# A helical minibinder on the surface of a Rieske domain protein

Let's begin with the surface that the binder covered: a patch of strands and loops where greasy side chains lay exposed, with arginines close by. It belonged to our target, a Rieske domain-containing protein from Ophiocordyceps.

The target's sequence: MNSTNNYIEPTQQMTSRTDWFCVGKASTFENLASSNRSGTETTLAGQCKAFLIPQEGQEATECTGGSVHNQVIVFAYKGRIHAMDHSCPHSSYPLSRGTVFDIEDFGVVLSAGLTCAKHGWSFDLFSGRGDRGNYRLGLWDVDLRGDEGADKEVWVKRRKAP

The starting minibinder, 93 residues long: QNLKIVEKFIEEAEEYFEENKYDQEYIMEVIIKLLERLLEDLEEDKRKGGNGKYDFDIKELKKLLKELKKNPDAKMLKKVLPFMKKLRKKMQQ

Structure prediction before any mutation:
Amino acid sequence: MNSTNNYIEPTQQMTSRTDWFCVGKASTFENLASSNRSGTETTLAGQCKAFLIPQEGQEATECTGGSVHNQVIVFAYKGRIHAMDHSCPHSSYPLSRGTVFDIEDFGVVLSAGLTCAKHGWSFDLFSGRGDRGNYRLGLWDVDLRGDEGADKEVWVKRRKAP
Amino acid sequence: QNLKIVEKFIEEAEEYFEENKYDQEYIMEVIIKLLERLLEDLEEDKRKGGNGKYDFDIKELKKLLKELKKNPDAKMLKKVLPFMKKLRKKMQQ
């Protein structure tokens, strides 16, 4: 007798959530970044966490696989926590497979970039501006909440499109 | 290189004042780093036999950089920006 309850998580439903939600502690992301020192690589593999964007009123759920649609990735890079759409705006490839690098000139670090592993297109981590075409990285705002000196909570919110 | 650093400073400072600009705190960090690099380069050029063309500018830059680091806000940056625009013009001559 077949079950009539073939419930599938609504992971494919696009969410328009516009408020803040918590994705964990700052130390979690900082430790993740530092623990991948075995090579000189700046890859995000093993250095970030992905979250299914929750429906309003629900808590975030960490993802370990599946479609990157409706997911946000969060990682630490050189003392700053960044959040963005998991899906590459050009190809939909998982950005968690990409590499992060400094953008510098004059011996001054001016910004940072993320290169998607699929086609090698790069995006600025602060503006979202791509190096090719008219594609823009879907950035999320990050807010660190907690007492001075404490291990702060990382809160994220979808950034308003310009 | 010095002119390009000044031009980049002006670009970043003007971006800092744009309405609804993301991450003004980070832009200020970049602004300060650009000023520090410019000062370092001007002092190096002087040490290597400069003719004193930028001696006044070095002194003023040191003062403004110290004040900006102490009060990294829009009010202080509005004080620095005209100096840098004047310096750009001087370097273009």
């Amino acid at each position: 007798m077949n079950s009539t309850n073939n419930y599938i998580e609504p992971t494919q439903q696009m969410t328009s959530r516009t408020d803040w939600f918590c994705v964990g502690k700052a130390s979690t992301f900082e430790n993740l970044a530092s623990s991948n020192r075995s090579g000189t690589e700046t890859t995000l593999a093993g250095q970030c966490k992905a979250f299914l964007i929750p429906q309003e009123g629900q808590e975030a759920t960490e993802c370990t696989g599946g479609s990157v649609h409706n997911q946000v990735i969060v990682f630490a890079y050189k003392g700053r926590i960044h959040a963005m759409d998991h899906s590459c705006p050009h190809s939909s490839y998982p950005l968690s497979r990409g590499t992060v690098f400094d953008i510098e000139d004059f011996g001054v670090v001016l910004s940072a970039g993320l290169t998607c592993a699929k086609h090698g297109w790069s995006f600025d981590l602060f503006s979202g501006r791509g190096d090719r075409g008219n594609y823009r990285l879907g950035l999320w705002d990050v807010d660190l909440r907690g007492d001075e000196g404490a291990d702060k909570e990382v809160w994220v919110k979808r950034r308003k499109a310009p | 290189q010095n002119l390009k650093i000044v031009e980049k400073f002006i670009e970043e400072a003007e971006e800092y004042f744009e309405e609804n600009k993301y991450d003004q705190e980070y832009i200020m960090e970049v602004i300060i780093k650009l000023l520090e690099r410019l000062l370092e380069d001007l002092e190096e050029d002087k040490r290597k036999g400069g003719n004193g063309k930028y001696d006044f500018d070095i002194k003023e830059l040191k003062k403004l950089l110290k004040e900006l680091k102490k009060n990294p806000d829009a009010k202080m940056l509005k004080k620095v920006l005209p100096f840098m625009k004047k310096l750009r013009k001087k370097m273009q001559q």

Every structure and binding outcome you'll hear about was computed, and none was measured.

At the start, the binder's first helix rested Lys4, Ile5 and Lys8 against the target's Phe106. Its second helix ran across the target's Val108, Leu110 and Phe126, and formed salt bridges to the target's Arg80. Each step mutated the best design so far and was compared with it.

## The helices over the target's Phe106, Leu110 and Phe126

Step 1, I27F, was predicted to be harmless. Neither isoleucine nor phenylalanine at this second-helix position kept a lasting contact with the target, which probably explains the indifference. The starting design stayed.

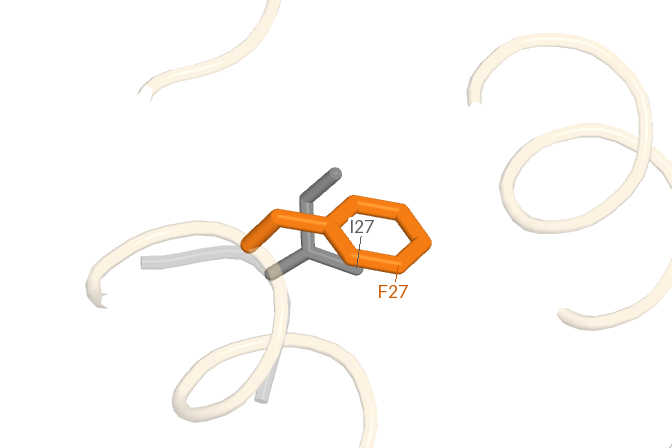
I27F, with the old side chain gray and the new one orange; target residues, blue in close-ups, were too distant to draw here. The close-ups each come from a single predicted structure, whose polar contacts are dashed; the text follows the consensus of the predictions, so the two can differ.

In step 2, K4Y+I5M, predicted binding was sharply reduced. Both original first-helix residues had leaned on the target's Phe106. Tyrosine and methionine can make good partners for an aromatic ring, yet the variant could not be placed reliably, leaving no contacts to show which mutation was responsible.

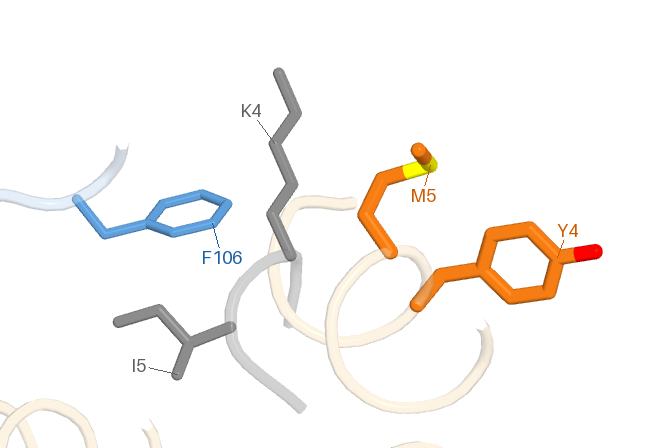
K4Y+I5M laid onto the earlier design's pose, beside the target's Phe106.

Step 3 was Y26E, predicted to destabilize the complex greatly. The binder's Tyr26 had nestled among the target's Arg80, Leu110, Ser111 and Phe126; with glutamate, no dependable binding mode emerged. An acid might have paired with the arginine, but this partly hydrophobic site apparently needed the broad surface of a ring.

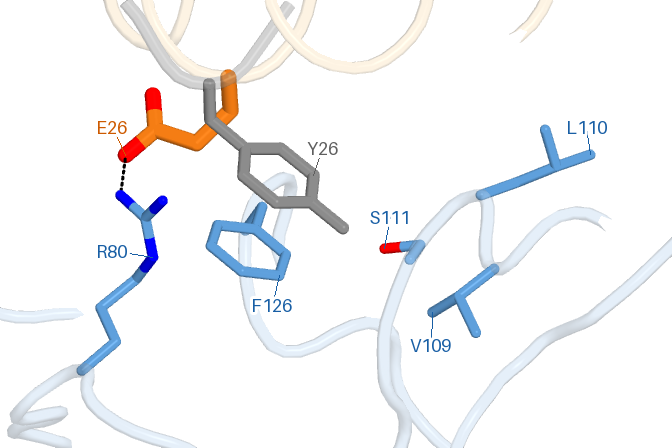
Y26E among the target's Arg80, Leu110, Ser111 and Phe126.

K4Y+Y22I+Y26W, step 4, was predicted to be very harmful. The binder's Tyr22 had lain against the target's Phe126, Ser127 and Arg159, and now the whole arrangement was uncertain. Isoleucine may have covered too little, or tryptophan crowded the neighboring site, but neither effect could be separated from K4Y.

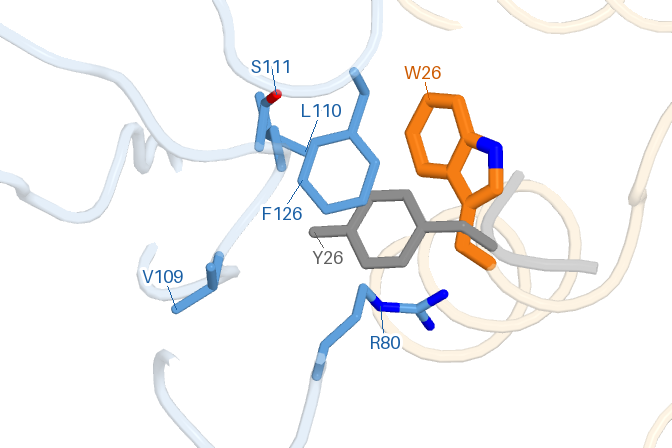
Y26W laid onto the earlier design's pose, with the target's Arg80, Leu110 and Phe126.

With K33M+R37M in step 5, predicted binding fell steeply. Both original second-helix side chains had touched the target's Val108, and the binder's Arg37 had hydrogen-bonded to the target's backbone at Phe106. The methionines offered neither charge nor a hydrogen-bond donor, but without a trustworthy pose the cause stayed open.

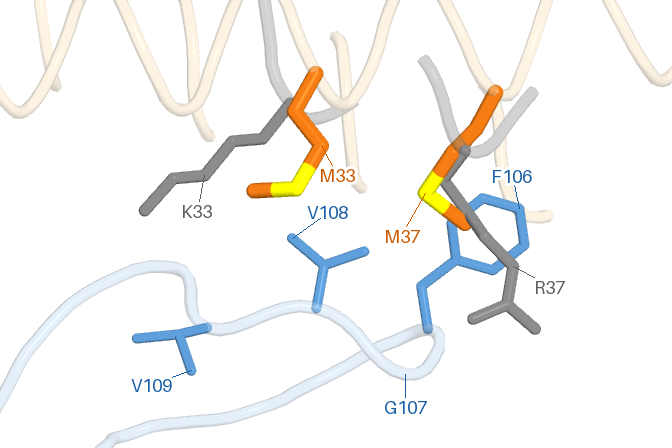
K33M+R37M near the target's Phe106, Gly107, Val108 and Val109.

Step 6, V30A+L34F, was predicted to be strongly destabilizing. The binder's Val30 and Leu34 had both pressed on the target's Leu110, and their replacements gave no convincing fit. Shrinking one and enlarging the other plausibly spoiled the shape of this hydrophobic face.

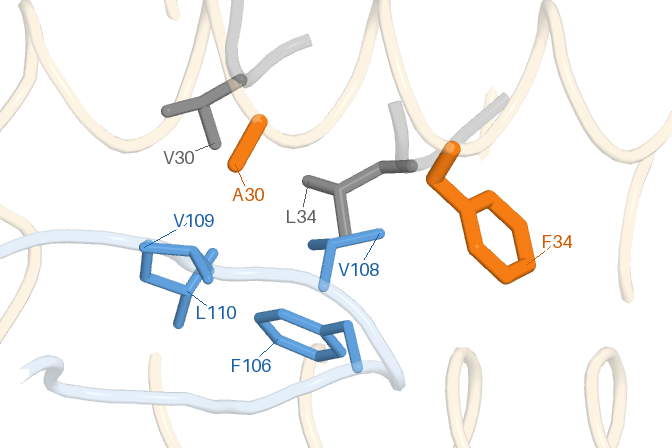
V30A+L34F facing the target's Phe106, Val108 and Leu110.

Step 7 brought K4W+Y26I+E29W, and predicted binding was greatly reduced. These mutations replaced a partner of the target's Phe106, removed the ring at binder position 26, and eliminated the salt bridge from the binder's Glu29 to the target's Arg80. Any of them could have left the binder without a clear position. The starting design remained the best so far.

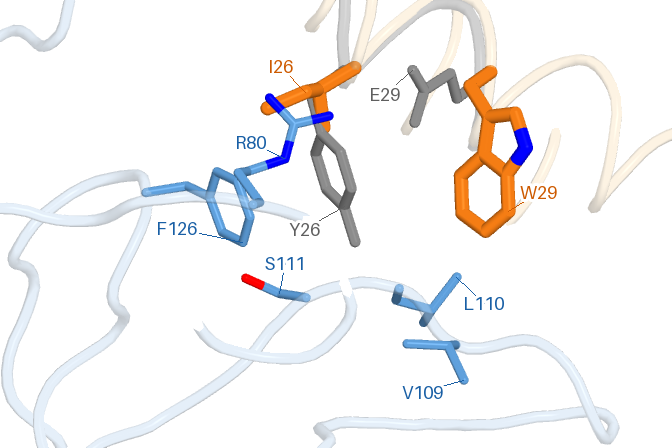
Y26I+E29W laid onto the earlier design's pose, near the target's Arg80, Leu110 and Phe126.

Step 8, I5Q+Y26F+I27F, was predicted to be helpful and was carried forward. The binder shifted, with its Gln5 still on the target's Phe106 and its Phe26 keeping the tyrosine's partners, so the hydroxyl seemed dispensable. Its Phe27 now reached the target's Phe126, and its Tyr22 hydrogen-bonded to the target's backbone at Ile81. Remember that I27F alone had made no real difference: any benefit from that ring presumably depended on the accompanying mutations.

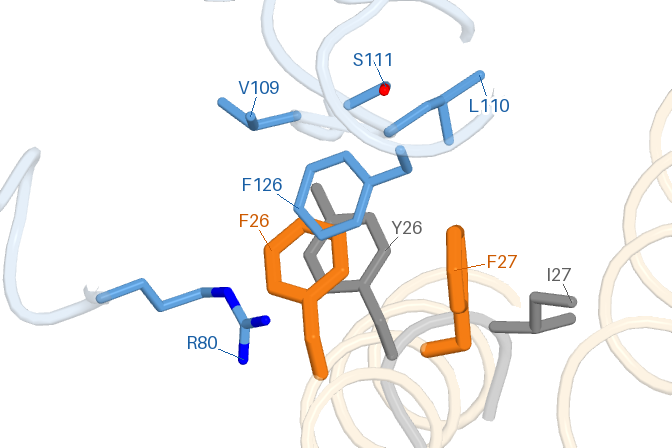
Y26F+I27F with the target's Arg80, Leu110, Ser111 and Phe126.

## Around the loop between the helices

E19Y+L35A, in step 9, was predicted to stabilize the complex, and both mutations were kept. In the binder's loop, Glu19 had only grazed the target's Asp141, whereas Tyr19 lay against the target's Arg159 and Pro162. Trading an acid near another acid for a ring that could pack may have helped. Binder position 35 made no lasting contact either way, though an indirect effect remained possible.

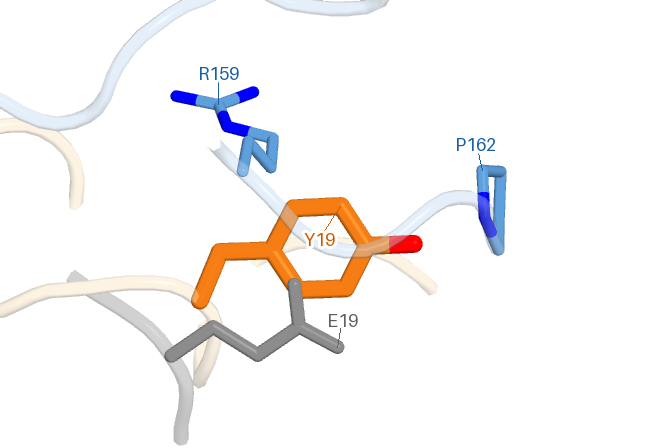
E19Y beside the target's Arg159 and Pro162.

For step 10, Y16I+F26V, predicted binding was much reduced. The binder's Tyr16, on the first helix, had rested on the target's Ser127, Arg129 and Pro162, hydrogen-bonding to Arg129 and Arg136. The binder moved, and neither replacement held a contact. Both were shorter, branched side chains that likely could not reach where the rings had.

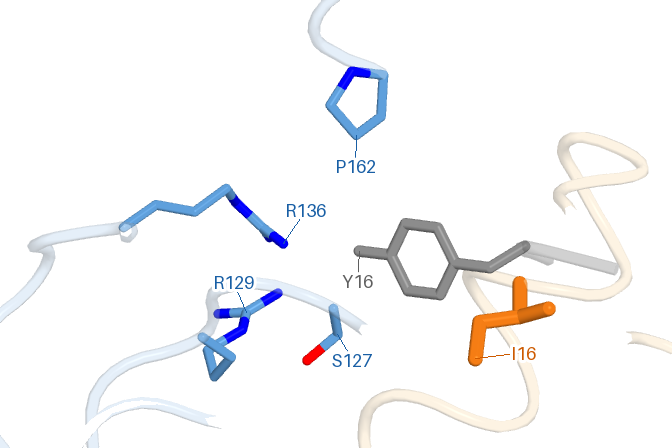
Y16I with the target's Ser127, Arg129, Arg136 and Pro162.

Step 11, Y16W+F26Y, was predicted to be highly harmful. In an altered pose, the binder's Trp16 retained only the target's Ser127, and its Tyr26 only the target's Phe126. Tyrosine had fitted position 26 in the starting design, so I would suspect the lost hydrogen bonds at position 16, although nothing isolated them. The step 9 design stood.

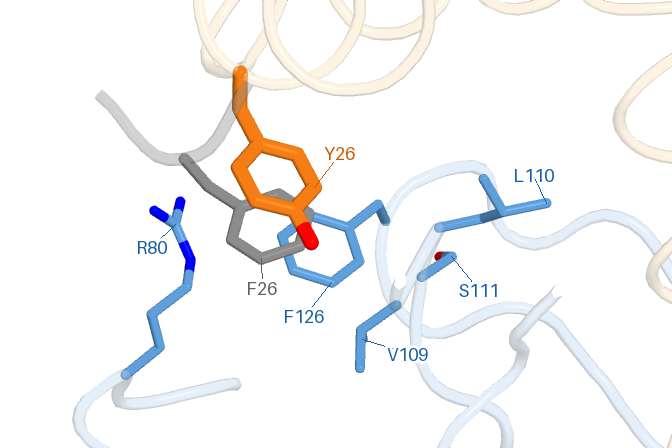
F26Y near the target's Arg80, Leu110, Ser111 and Phe126.

With N20P, step 12, predicted binding was improved, and the proline stayed. The binder's Asn20 had both touched and hydrogen-bonded to the target's Asp141; Pro20 kept only the packing. Why would giving up a hydrogen bond help? Proline restricts the backbone, so perhaps it held the loop in a suitable shape.

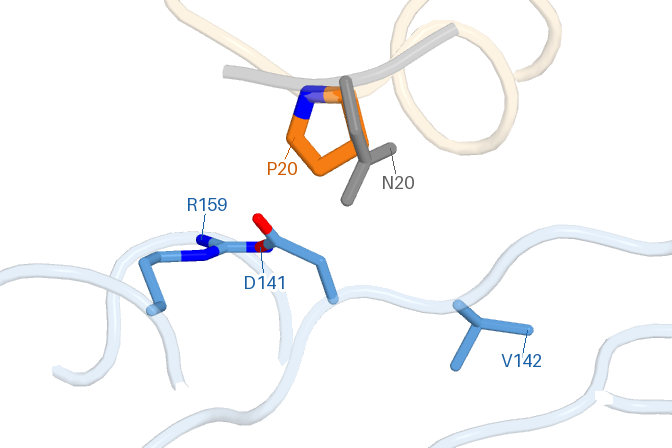
N20P beside the target's Asp141, Val142 and Arg159.

## The rim near the target's Phe106

Step 13, N2L+E18D+R37Q, was predicted to stabilize the complex and became the best design so far. Binder positions 2 and 18 had no lasting contacts before or after. Its Gln37 merely brushed the target's Phe106 and Val108, giving up the arginine's packing and backbone hydrogen bond, which were evidently not essential. The binder resettled with its Lys4, Gln5 and Lys8 on the target's Phe106. That may explain the gain, but no single mutation could be credited.

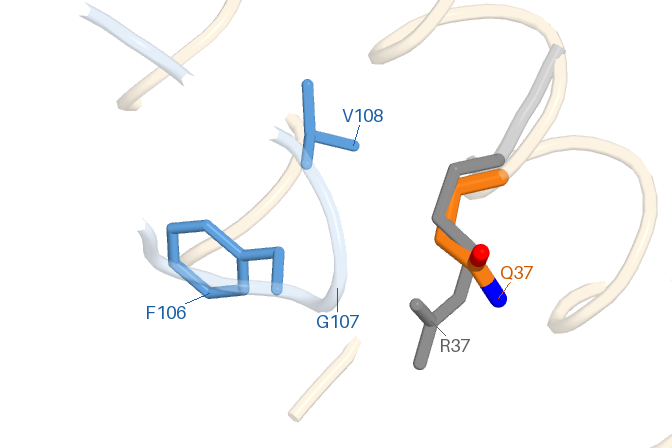
R37Q near the target's Phe106, Gly107 and Val108.

Q1S, in step 14, left predicted binding essentially unchanged. Neither glutamine nor serine at the binder's tip engaged the target consistently, and the mutation was not kept.

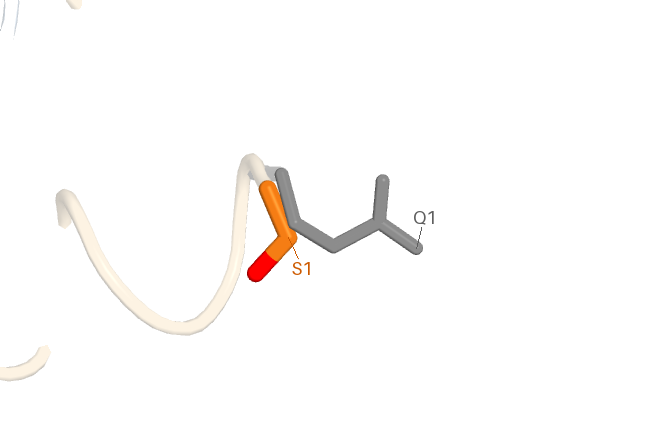
Q1S, with no target residue near enough to draw.

Step 15, Q1S+E44A+K53R, was predicted to be harmless. The binder's Ser1 just skimmed the target's Phe106, while position 44 in its second helix and position 53 in a loop stayed out of regular contact. So little changed at the interface that a tie made sense, and these mutations were left behind.

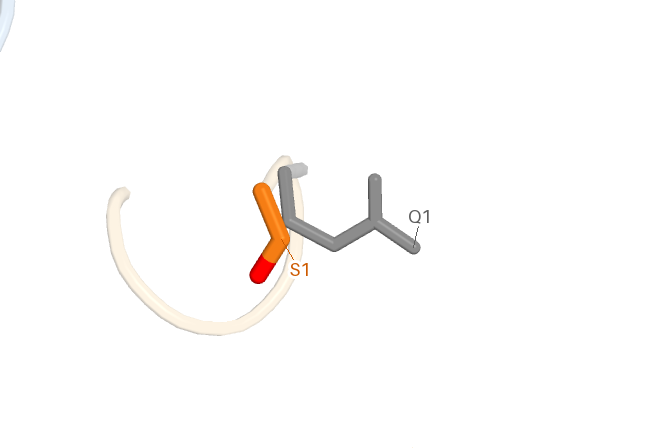
Q1S as part of the triple mutation, with no target residue close enough to draw.

## The interface as a whole

The best design overall came from step 13. It carried N2L+I5Q+E18D+E19Y+N20P+Y26F+I27F+L35A+R37Q, with a confidently modelled interface and predicted binding greatly improved over the start.

Its sequence: QLLKQVEKFIEEAEEYFDYPKYDQEFFMEVIIKLAEQLLEDLEEDKRKGGNGKYDFDIKELKKLLKELKKNPDAKMLKKVLPFMKKLRKKMQQ

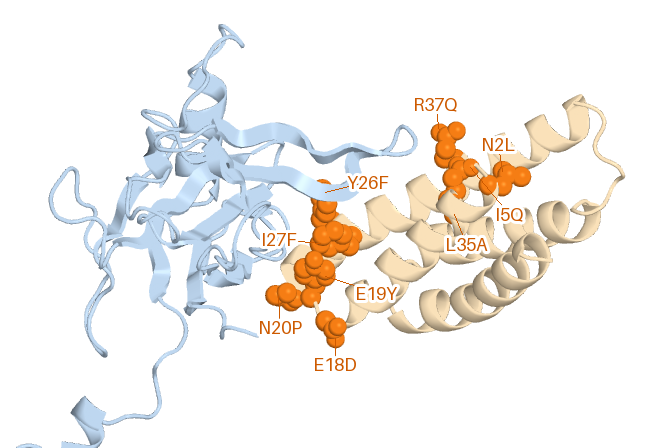
The whole final complex, with the target pale blue, the binder pale orange and side chains that differ from the start as orange spheres.

So what did this target want? The predictions favored a hydrophobic center, with the binder's Phe26 among the target's Arg80, Leu110, Ser111 and Phe126. The binder's aromatic Tyr19 and Phe27 also met that Phe126, while its aliphatic Val30 and Leu34 covered the target's Leu110.

Around that center, they favored long polar side chains: the binder's Lys4, Gln5 and Lys8 on the target's Phe106, and its Lys33 on the target's Val108. Near the loop, the preferred design set its Pro20 against the target's Asp141, its Tyr22 in hydrogen bonds with the target's Arg80 and Ile81, and its acidic Asp23 opposite the target's Arg159.

The predictions disfavored glutamate at binder position 26, along with combinations that put a branched residue or tryptophan there, made position 4 aromatic, resized positions 30 and 34, or placed methionines at 33 and 37. They also favored keeping the binder's Tyr16, though it was only mutated alongside position 26 and was no longer among the contacts in the final design.